The starting design was a nanobody that sat against a largely helical face of an RNA polymerase sigma-70 region 2 domain-containing protein from Amnibacterium flavum. Every structure and effect described here came from computational prediction, and none was confirmed by experiment.

Target sequence: MIRVSLRRVAPVPGRVLPHQPLDQLVVLIADGNRAALSQFYDRTAPRVLALVRGSLADDRHCESIAEAVFLEVWRNAGRYDPRAGEPLAWVLTLAREEVTARLSDSERNNGSPTR

Starting nanobody: QVQLQESGGGLVQAGGSLRLSCAASGSIDDLWSAGWYRQAPGKQRELVAHSGVFGNLRYADSVKGRFTISRDNAKNTVYLQMNSLKPEDTAVYYCNAIYYRSLSGTEDYWGQGTQVTVSS

The two are predicted to dock like this:
Amino acid sequence: MIRVSLRRVAPVPGRVLPHQPLDQLVVLIADGNRAALSQFYDRTAPRVLALVRGSLADDRHCESIAEAVFLEVWRNAGRYDPRAGEPLAWVLTLAREEVTARLSDSERNNGSPTR
Amino acid sequence: QVQLQESGGGLVQAGGSLRLSCAASGSIDDLWSAGWYRQAPGKQRELVAHSGVFGNLRYADSVKGRFTISRDNAKNTVYLQMNSLKPEDTAVYYCNAIYYRSLSGTEDYWGQGTQVTVSS
Repeated sequence: MIRVSLRRVAPVPGRVLPHQPLDQLVVLIADGNRAALSQFYDRTAPRVLALVRGSLADDRHCESIAEAVFLEVWRNAGRYDPRAGEPLAWVLTLAREEVTARLSDSERNNGSPTR
Repeated sequence: QVQLQESGGGLVQAGGSLRLSCAASGSIDDLWSAGWYRQAPGKQRELVAHSGVFGNLRYADSVKGRFTISRDNAKNTVYLQMNSLKPEDTAVYYCNAIYYRSLSGTEDYWGQGTQVTVSS
């Protein structure tokens, strides 16, 4: 079963209101709404970046870590459960997980020559 | 399927400049990132510059201060402005685009490559 070129014929769900509640943004993100992801990023990324910077000695990777966090939001918004917490708490949990993964990689690479 | 069309390579003298372009055929509504890699004869392909989904930029240490990556999302195009070129920059340059699909993972696309040759 293939749609012709798999083009999206669904209505553009890009009706993202200014100051949309964060939980509504997550619903829109789960539907593939890029503008909702952009607003969610703009409103939460400062807190994510602050957490990441506070957790790492090397801040050159903070933006790529934040990008990975928000790509996880993009992939997993449909699994977000509002009864388990607010969207900001959810994304900060994703950020802690990403930092932990990067610290494990840094420890593995710490004893190697520059390469 | 996304297609990437590269342009702008060529022969230039050391100290000169070139601007590479890579036009992607995907929808402007797609979530994607893009970058440039290069491969000199006998060497592994290496990252030159990357423009992330949210405007975050990365550069190889060897090109920092000389190369600038930028994007025009309205044209689905990524650029590499290369200034102060050195013979060491001689390589085939490849455009890379990564499309992030909700629930289905990522799609990785490569251009055919464009030769950049920097003469003494």

Residues are numbered sequentially along each chain, not by an antibody scheme, and every replacement was in the nanobody.

All three binding loops reached the target. In CDR1, L31 lay against the target's R34, L37 and W74. In CDR2, F54 nestled among the target's L37, Y41, E67 and F70, while N56 and the backbone at V53 hydrogen-bonded to E67. In CDR3, Y100 rested on the target's L71 and made a backbone hydrogen bond to W74, which S102 also touched.

## Candidate 1: D29W

D29W was predicted to diminish binding sharply. The CDR1 aspartate had only grazed the target's R34, and with tryptophan the nanobody had no reliable placement. Losing a negative charge near arginine, or adding so much bulk, may have been responsible.

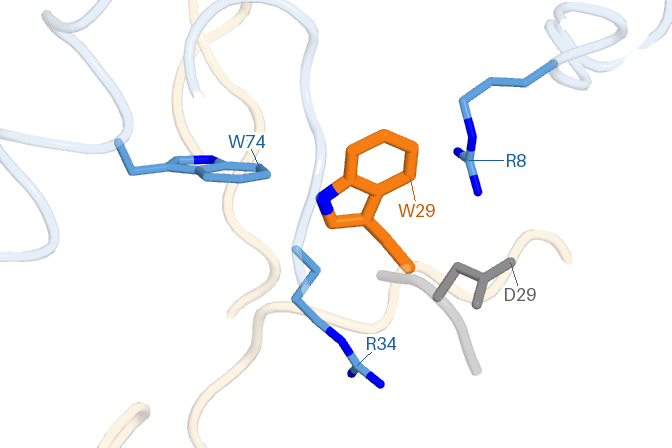
D29W laid onto the earlier pose near the target's R8, R34 and W74, with the old side chain gray, the new one orange and target residues blue. Each close-up shows one of several predicted models, with close polar atoms joined by dashes; the text follows the consensus of the predictions, so the two can differ.

## Candidate 2: D29E and S102L

Together, D29E and S102L were predicted to be neutral. Glutamate kept the charge and the faint contact with the target's R34, and leucine lay on the target's W74 as serine had. The binder's T106 gained a hydrogen bond to the target's R75, while N56 lost its bond to E67, perhaps an even trade. The starting design remained the running best.

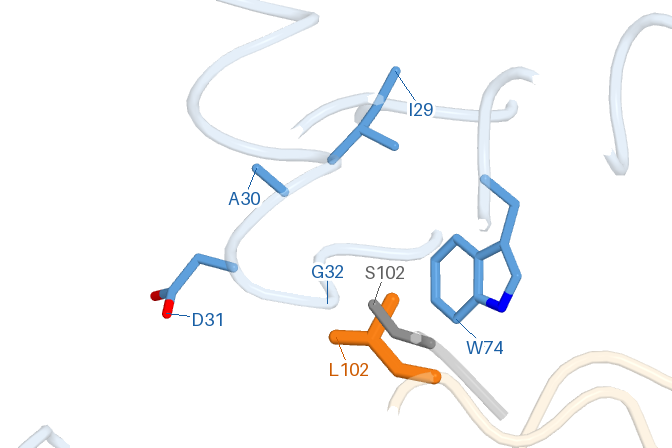
S102L beside the target's W74 and residues I29 to G32.

## Candidate 3: V53M

The prediction for V53M was strongly deleterious. This CDR2 position had made a backbone hydrogen bond to the target's E67, but the variant found no dependable pose. Methionine has the same backbone groups, so its longer side chain may have fitted poorly against the helix.

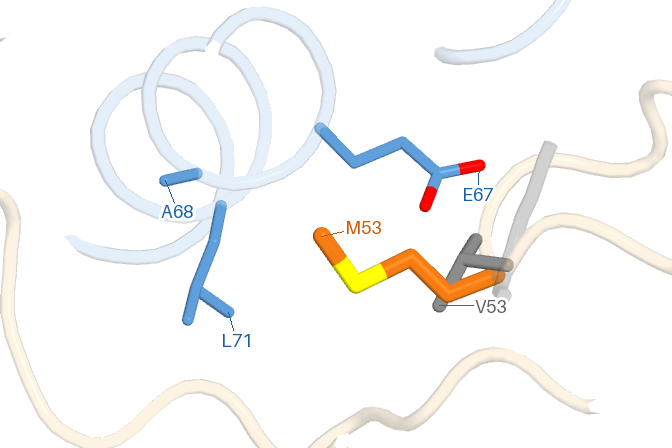
V53M with the target's E67, A68 and L71.

## Candidate 4: S33A and S104G

Pairing S33A in CDR1 with S104G in CDR3 was predicted to diminish binding. S33 had only brushed the target's E67, and S104 had no consistent partner, yet the variant's placement became uncertain. Such sparse contacts did not explain the result.

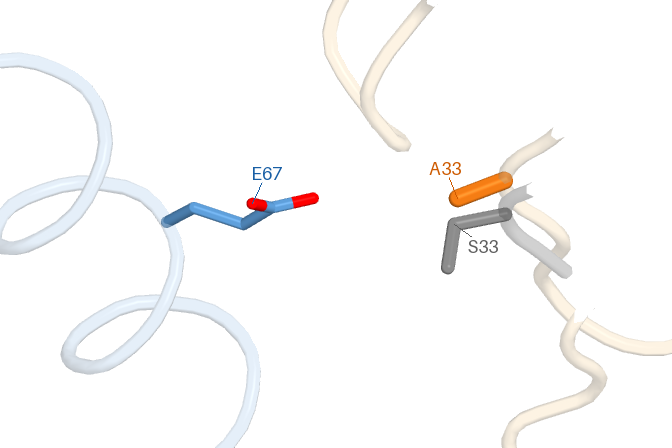
S33A near the target's E67.

## Candidate 5: L31I

L31I was predicted to be deleterious. Leucine had fitted against the target's R34, L37 and W74, whereas isoleucine gave no trustworthy pose. The two are equally large and hydrophobic, but isoleucine branches nearer the backbone, which suggested that shape mattered here.

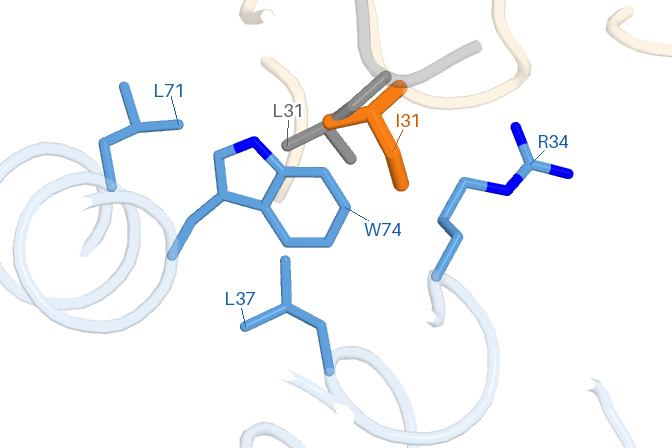
L31I laid onto the earlier pose among the target's R34, L37, L71 and W74.

## Candidate 6: D29S and V53M

With D29S and V53M, predicted binding diminished greatly. No reliable pose remained to show D29's former light contact with the target's R34 or the backbone bond to E67. V53M had fared similarly alone, so little could be learned about the serine.

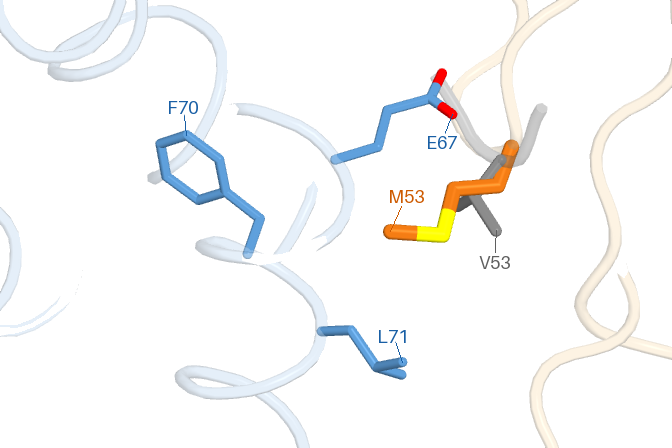
V53M beside the target's E67, F70 and L71.

## Candidate 7: Y100L and S104G

Y100L with S104G, both in CDR3, was predicted to boost binding, and this became the running best. The nanobody adopted a different pose. Tyrosine had lain on the target's L71 with a backbone bond to W74; leucine instead packed against R34 and W74. G104 lightly touched the target's W74 and R75. A smaller hydrophobic side chain and a more flexible loop may have allowed a better fit, though their contributions could not be separated.

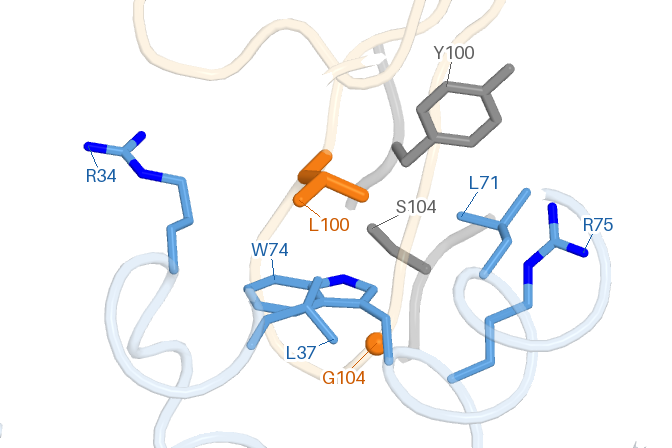
Y100L and S104G with the target's R34, L37, L71, W74 and R75.

## Candidate 8: D30W and G104Y

The combination of D30W and G104Y was predicted to be deleterious. In the running best, D30 in CDR1 formed a salt bridge with the target's R34. Tryptophan spread over R34, L37 and W74 instead, the pose moved, and Y104 lost glycine's light touch on the target. The added packing may not have repaid the lost charge pairing, or tyrosine may have constrained CDR3.

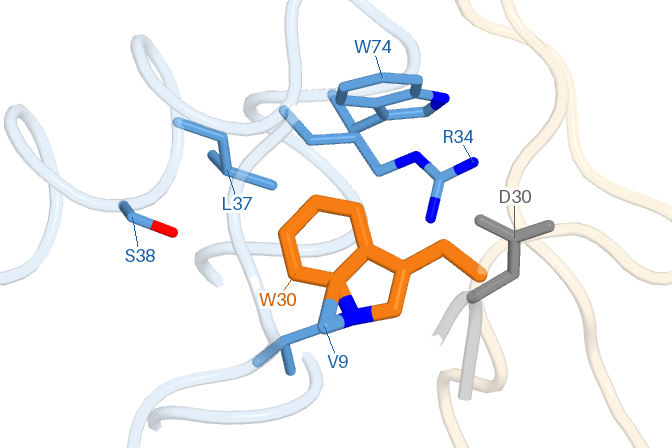
D30W with the target's V9, R34, L37, S38 and W74.

## Candidate 9: D30S and W32S

D30S and W32S in CDR1 were together predicted to diminish binding. S30 merely skimmed the target's R34, with no salt bridge. W32 had covered the target's L37, E67, F70 and L71 and hydrogen-bonded to E67, whereas S32 made no lasting contact. The pose shifted, and the binder's R101 lost its backbone bond to W74. Giving up both charge pairing and packing, with nothing in return, was a plausible cause.

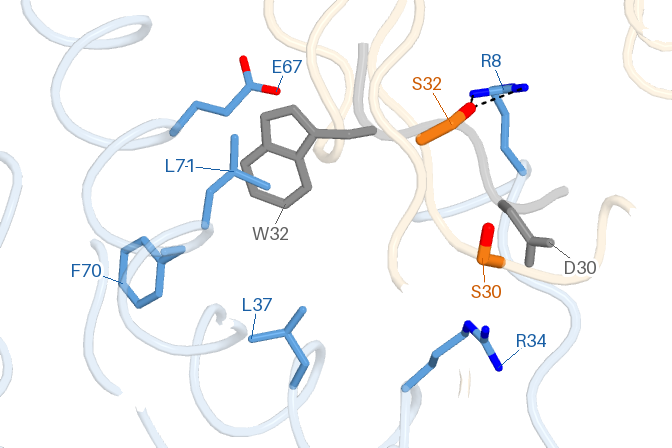
W32S and D30S with the target's R8, R34, L37, E67, F70 and L71.

## Candidate 10: F54S and N96Y

A strongly deleterious effect was predicted for F54S with N96Y, and no pose could be trusted. F54 had rested against the target's aromatic Y41 and F70, a surface that small, polar serine is ill suited to cover. N96, at the base of CDR3, had no regular target contact, but tyrosine there could also have disturbed the nanobody.

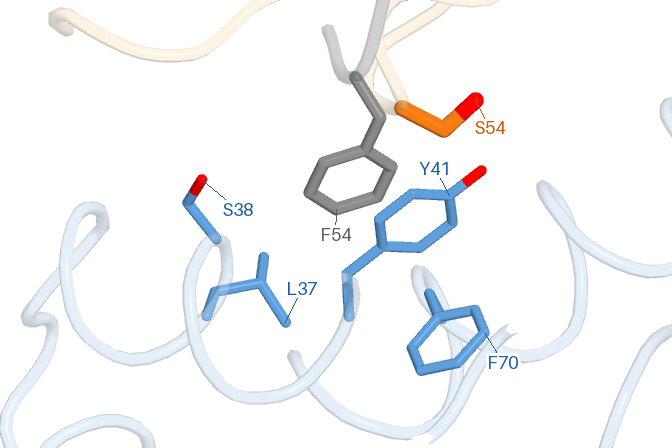
F54S laid onto the earlier pose beside the target's L37, S38, Y41 and F70.

## Candidate 11: D29Y and L100I

D29Y plus L100I was predicted to diminish binding severely. D29 had been at the fringe of the target's R34, and L100 had lain against R34 and W74; the variant had no dependable placement. The tyrosine recalled the aromatic replacement in candidate 1, although isoleucine's branching could also have spoiled the fit.

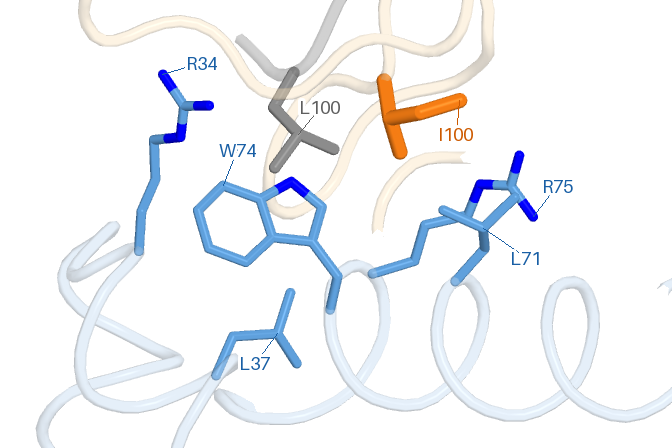
L100I among the target's R34, L37, L71, W74 and R75.

## Candidate 12: W32D and R58K

W32D with R58K was predicted to be beneficial, and both were carried forward. Position 32 left the target's L37, E67, F70 and L71, and in a shifted pose the aspartate packed against R34 and took over the salt bridge from D30. In CDR2, K58 hydrogen-bonded to the target's H61, which arginine had only grazed. Backbone bonds also formed from V53 to the target's E67 and from L100 to R34. Unlike the serine in candidate 9, aspartate offered R34 a charged partner, which may have helped, though neither replacement was tested alone.

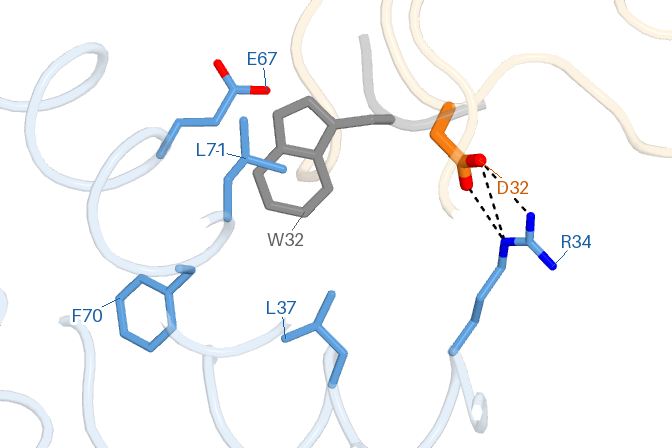
W32D with the target's R34, L37, E67, F70 and L71.

## Candidate 13: S33A

On its own, S33A was predicted to boost binding, and it joined the running best. Alanine brushed the target's E67 just as serine had, so the contacts gave no explanation. Both replacements from candidate 4 were now in the running best, a sign that their effects could depend on the surrounding sequence and pose.

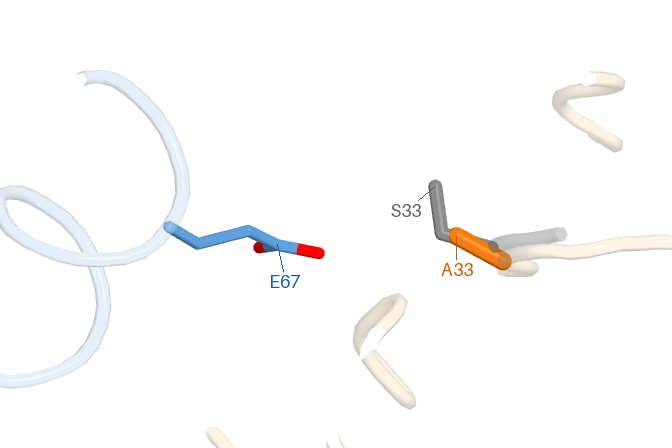
S33A beside the target's E67.

## Candidate 14: G55M and R101L

Predicted binding diminished steeply with G55M and R101L. Position 55 in CDR2 had no stable target contact before or after, and L101 kept arginine's backbone bond to the target's W74. However, the pose moved and the binder's T106 came away from the target's R75. Glycine may have permitted a turn that methionine resisted, or the arginine may have helped position CDR3.

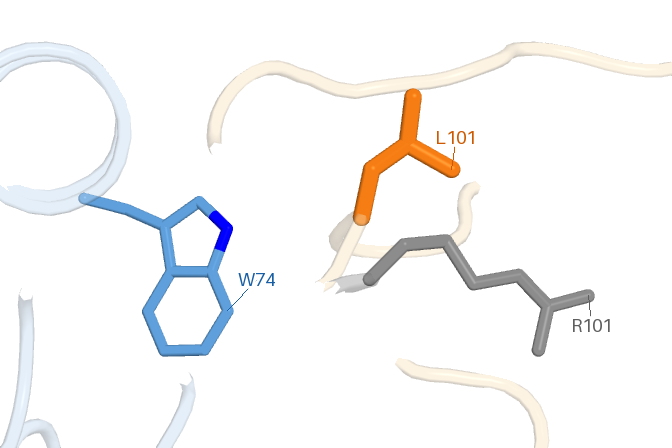
R101L next to the target's W74.

## Candidate 15: I98F

I98F in CDR3 was predicted to be beneficial and gave a new running best. Isoleucine had made no steady contact, whereas phenylalanine reached the target's L71, and the binder's L100 gained packing against R34. The longer aromatic side chain probably covered hydrophobic surface left available after W32 was replaced.

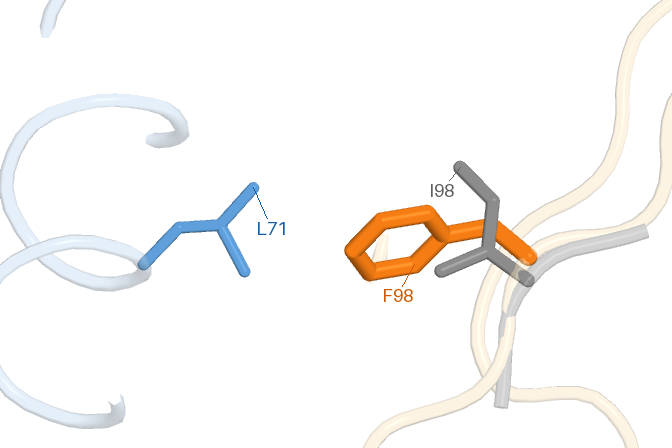
I98F with the target's L71.

## Candidate 16: L100M

L100M was predicted to leave binding essentially unchanged and was not kept. Methionine preserved leucine's backbone bond to the target's R34 and its packing on R34 and W74, and extended to L37 and L71. Meanwhile the binder's D32 stopped packing against R34, which may have offset the wider reach.

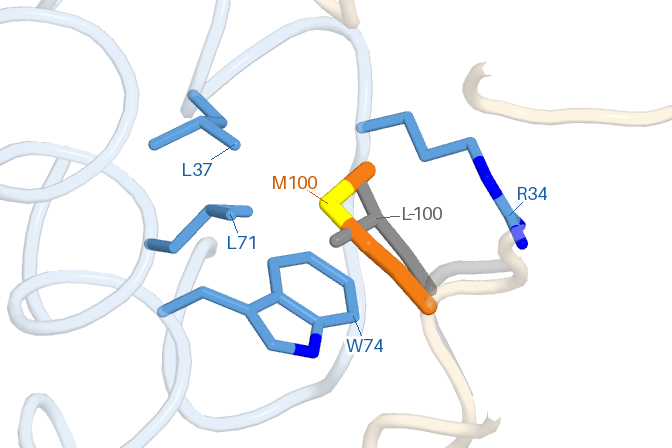
L100M among the target's R34, L37, L71 and W74.

## Candidate 17: G52Y

For G52Y in CDR2, the predicted effect was heavily deleterious. Tyrosine pressed against the target's E67, which glycine had only skimmed, and N56 gained a hydrogen bond to the target's Y41. However, the binder's H50 lost its packing and hydrogen bond with E67, and its framework D61 lost a salt bridge to the target's R60. The ring seemed to displace more useful contacts than it supplied.

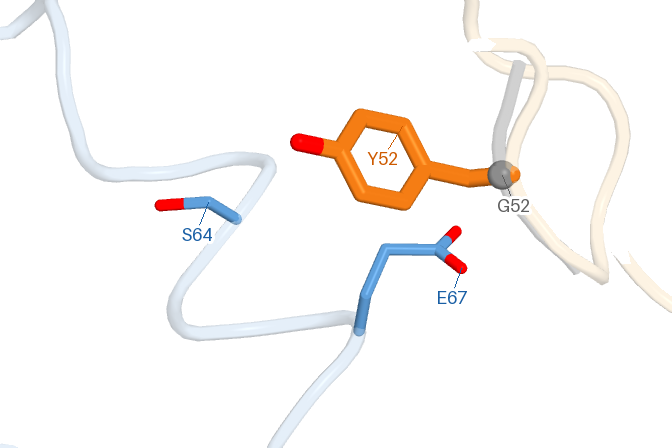
G52Y with the target's S64 and E67.

## What the target wants

The best design overall was candidate 15, carrying W32D, S33A, R58K, I98F, Y100L and S104G. It had a confidently modelled interface and was predicted to bind far better than the start.

Final nanobody: QVQLQESGGGLVQAGGSLRLSCAASGSIDDLDAAGWYRQAPGKQRELVAHSGVFGNLKYADSVKGRFTISRDNAKNTVYLQMNSLKPEDTAVYYCNAFYLRSLGGTEDYWGQGTQVTVSS

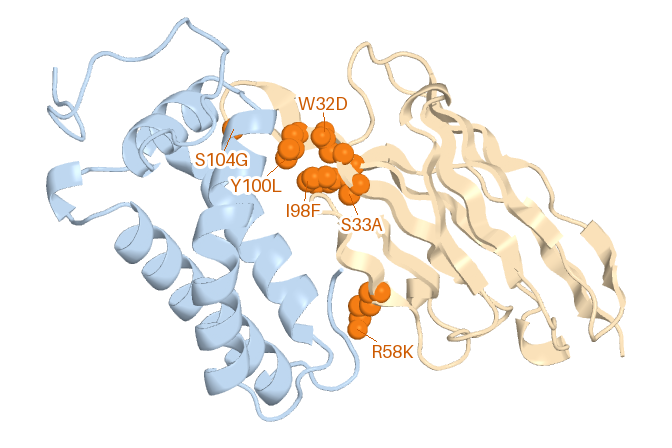
The final complex, with the target pale blue, the binder pale orange and side chains that differ from the start as orange spheres.

The predictions favored acidic CDR1 side chains beside the target's R34, supplied in the end by D29 and D32. They also favored well-fitted hydrophobic groups: F54 against the target's L37, Y41 and F70, F98 on L71, and leucine or methionine at binder position 100 against R34 and W74.

Polar contacts completed the favored interface. The binder's H50, N56 and V53 backbone engaged the target's E67, and D61 paired with R60. In CDR3, R101 and G105 made backbone bonds to the target's W74, and T106 hydrogen-bonded to R75. Small residues suited binder positions 33 and 52.

The predictions argued against tryptophan at binder position 29, isoleucine at 31, methionine at 53 and tyrosine at 52. Less certainly, since these came in paired replacements, they disfavored losing the ring at 54, enlarging G55 or G104, and removing an acidic partner of the target's R34 without providing another.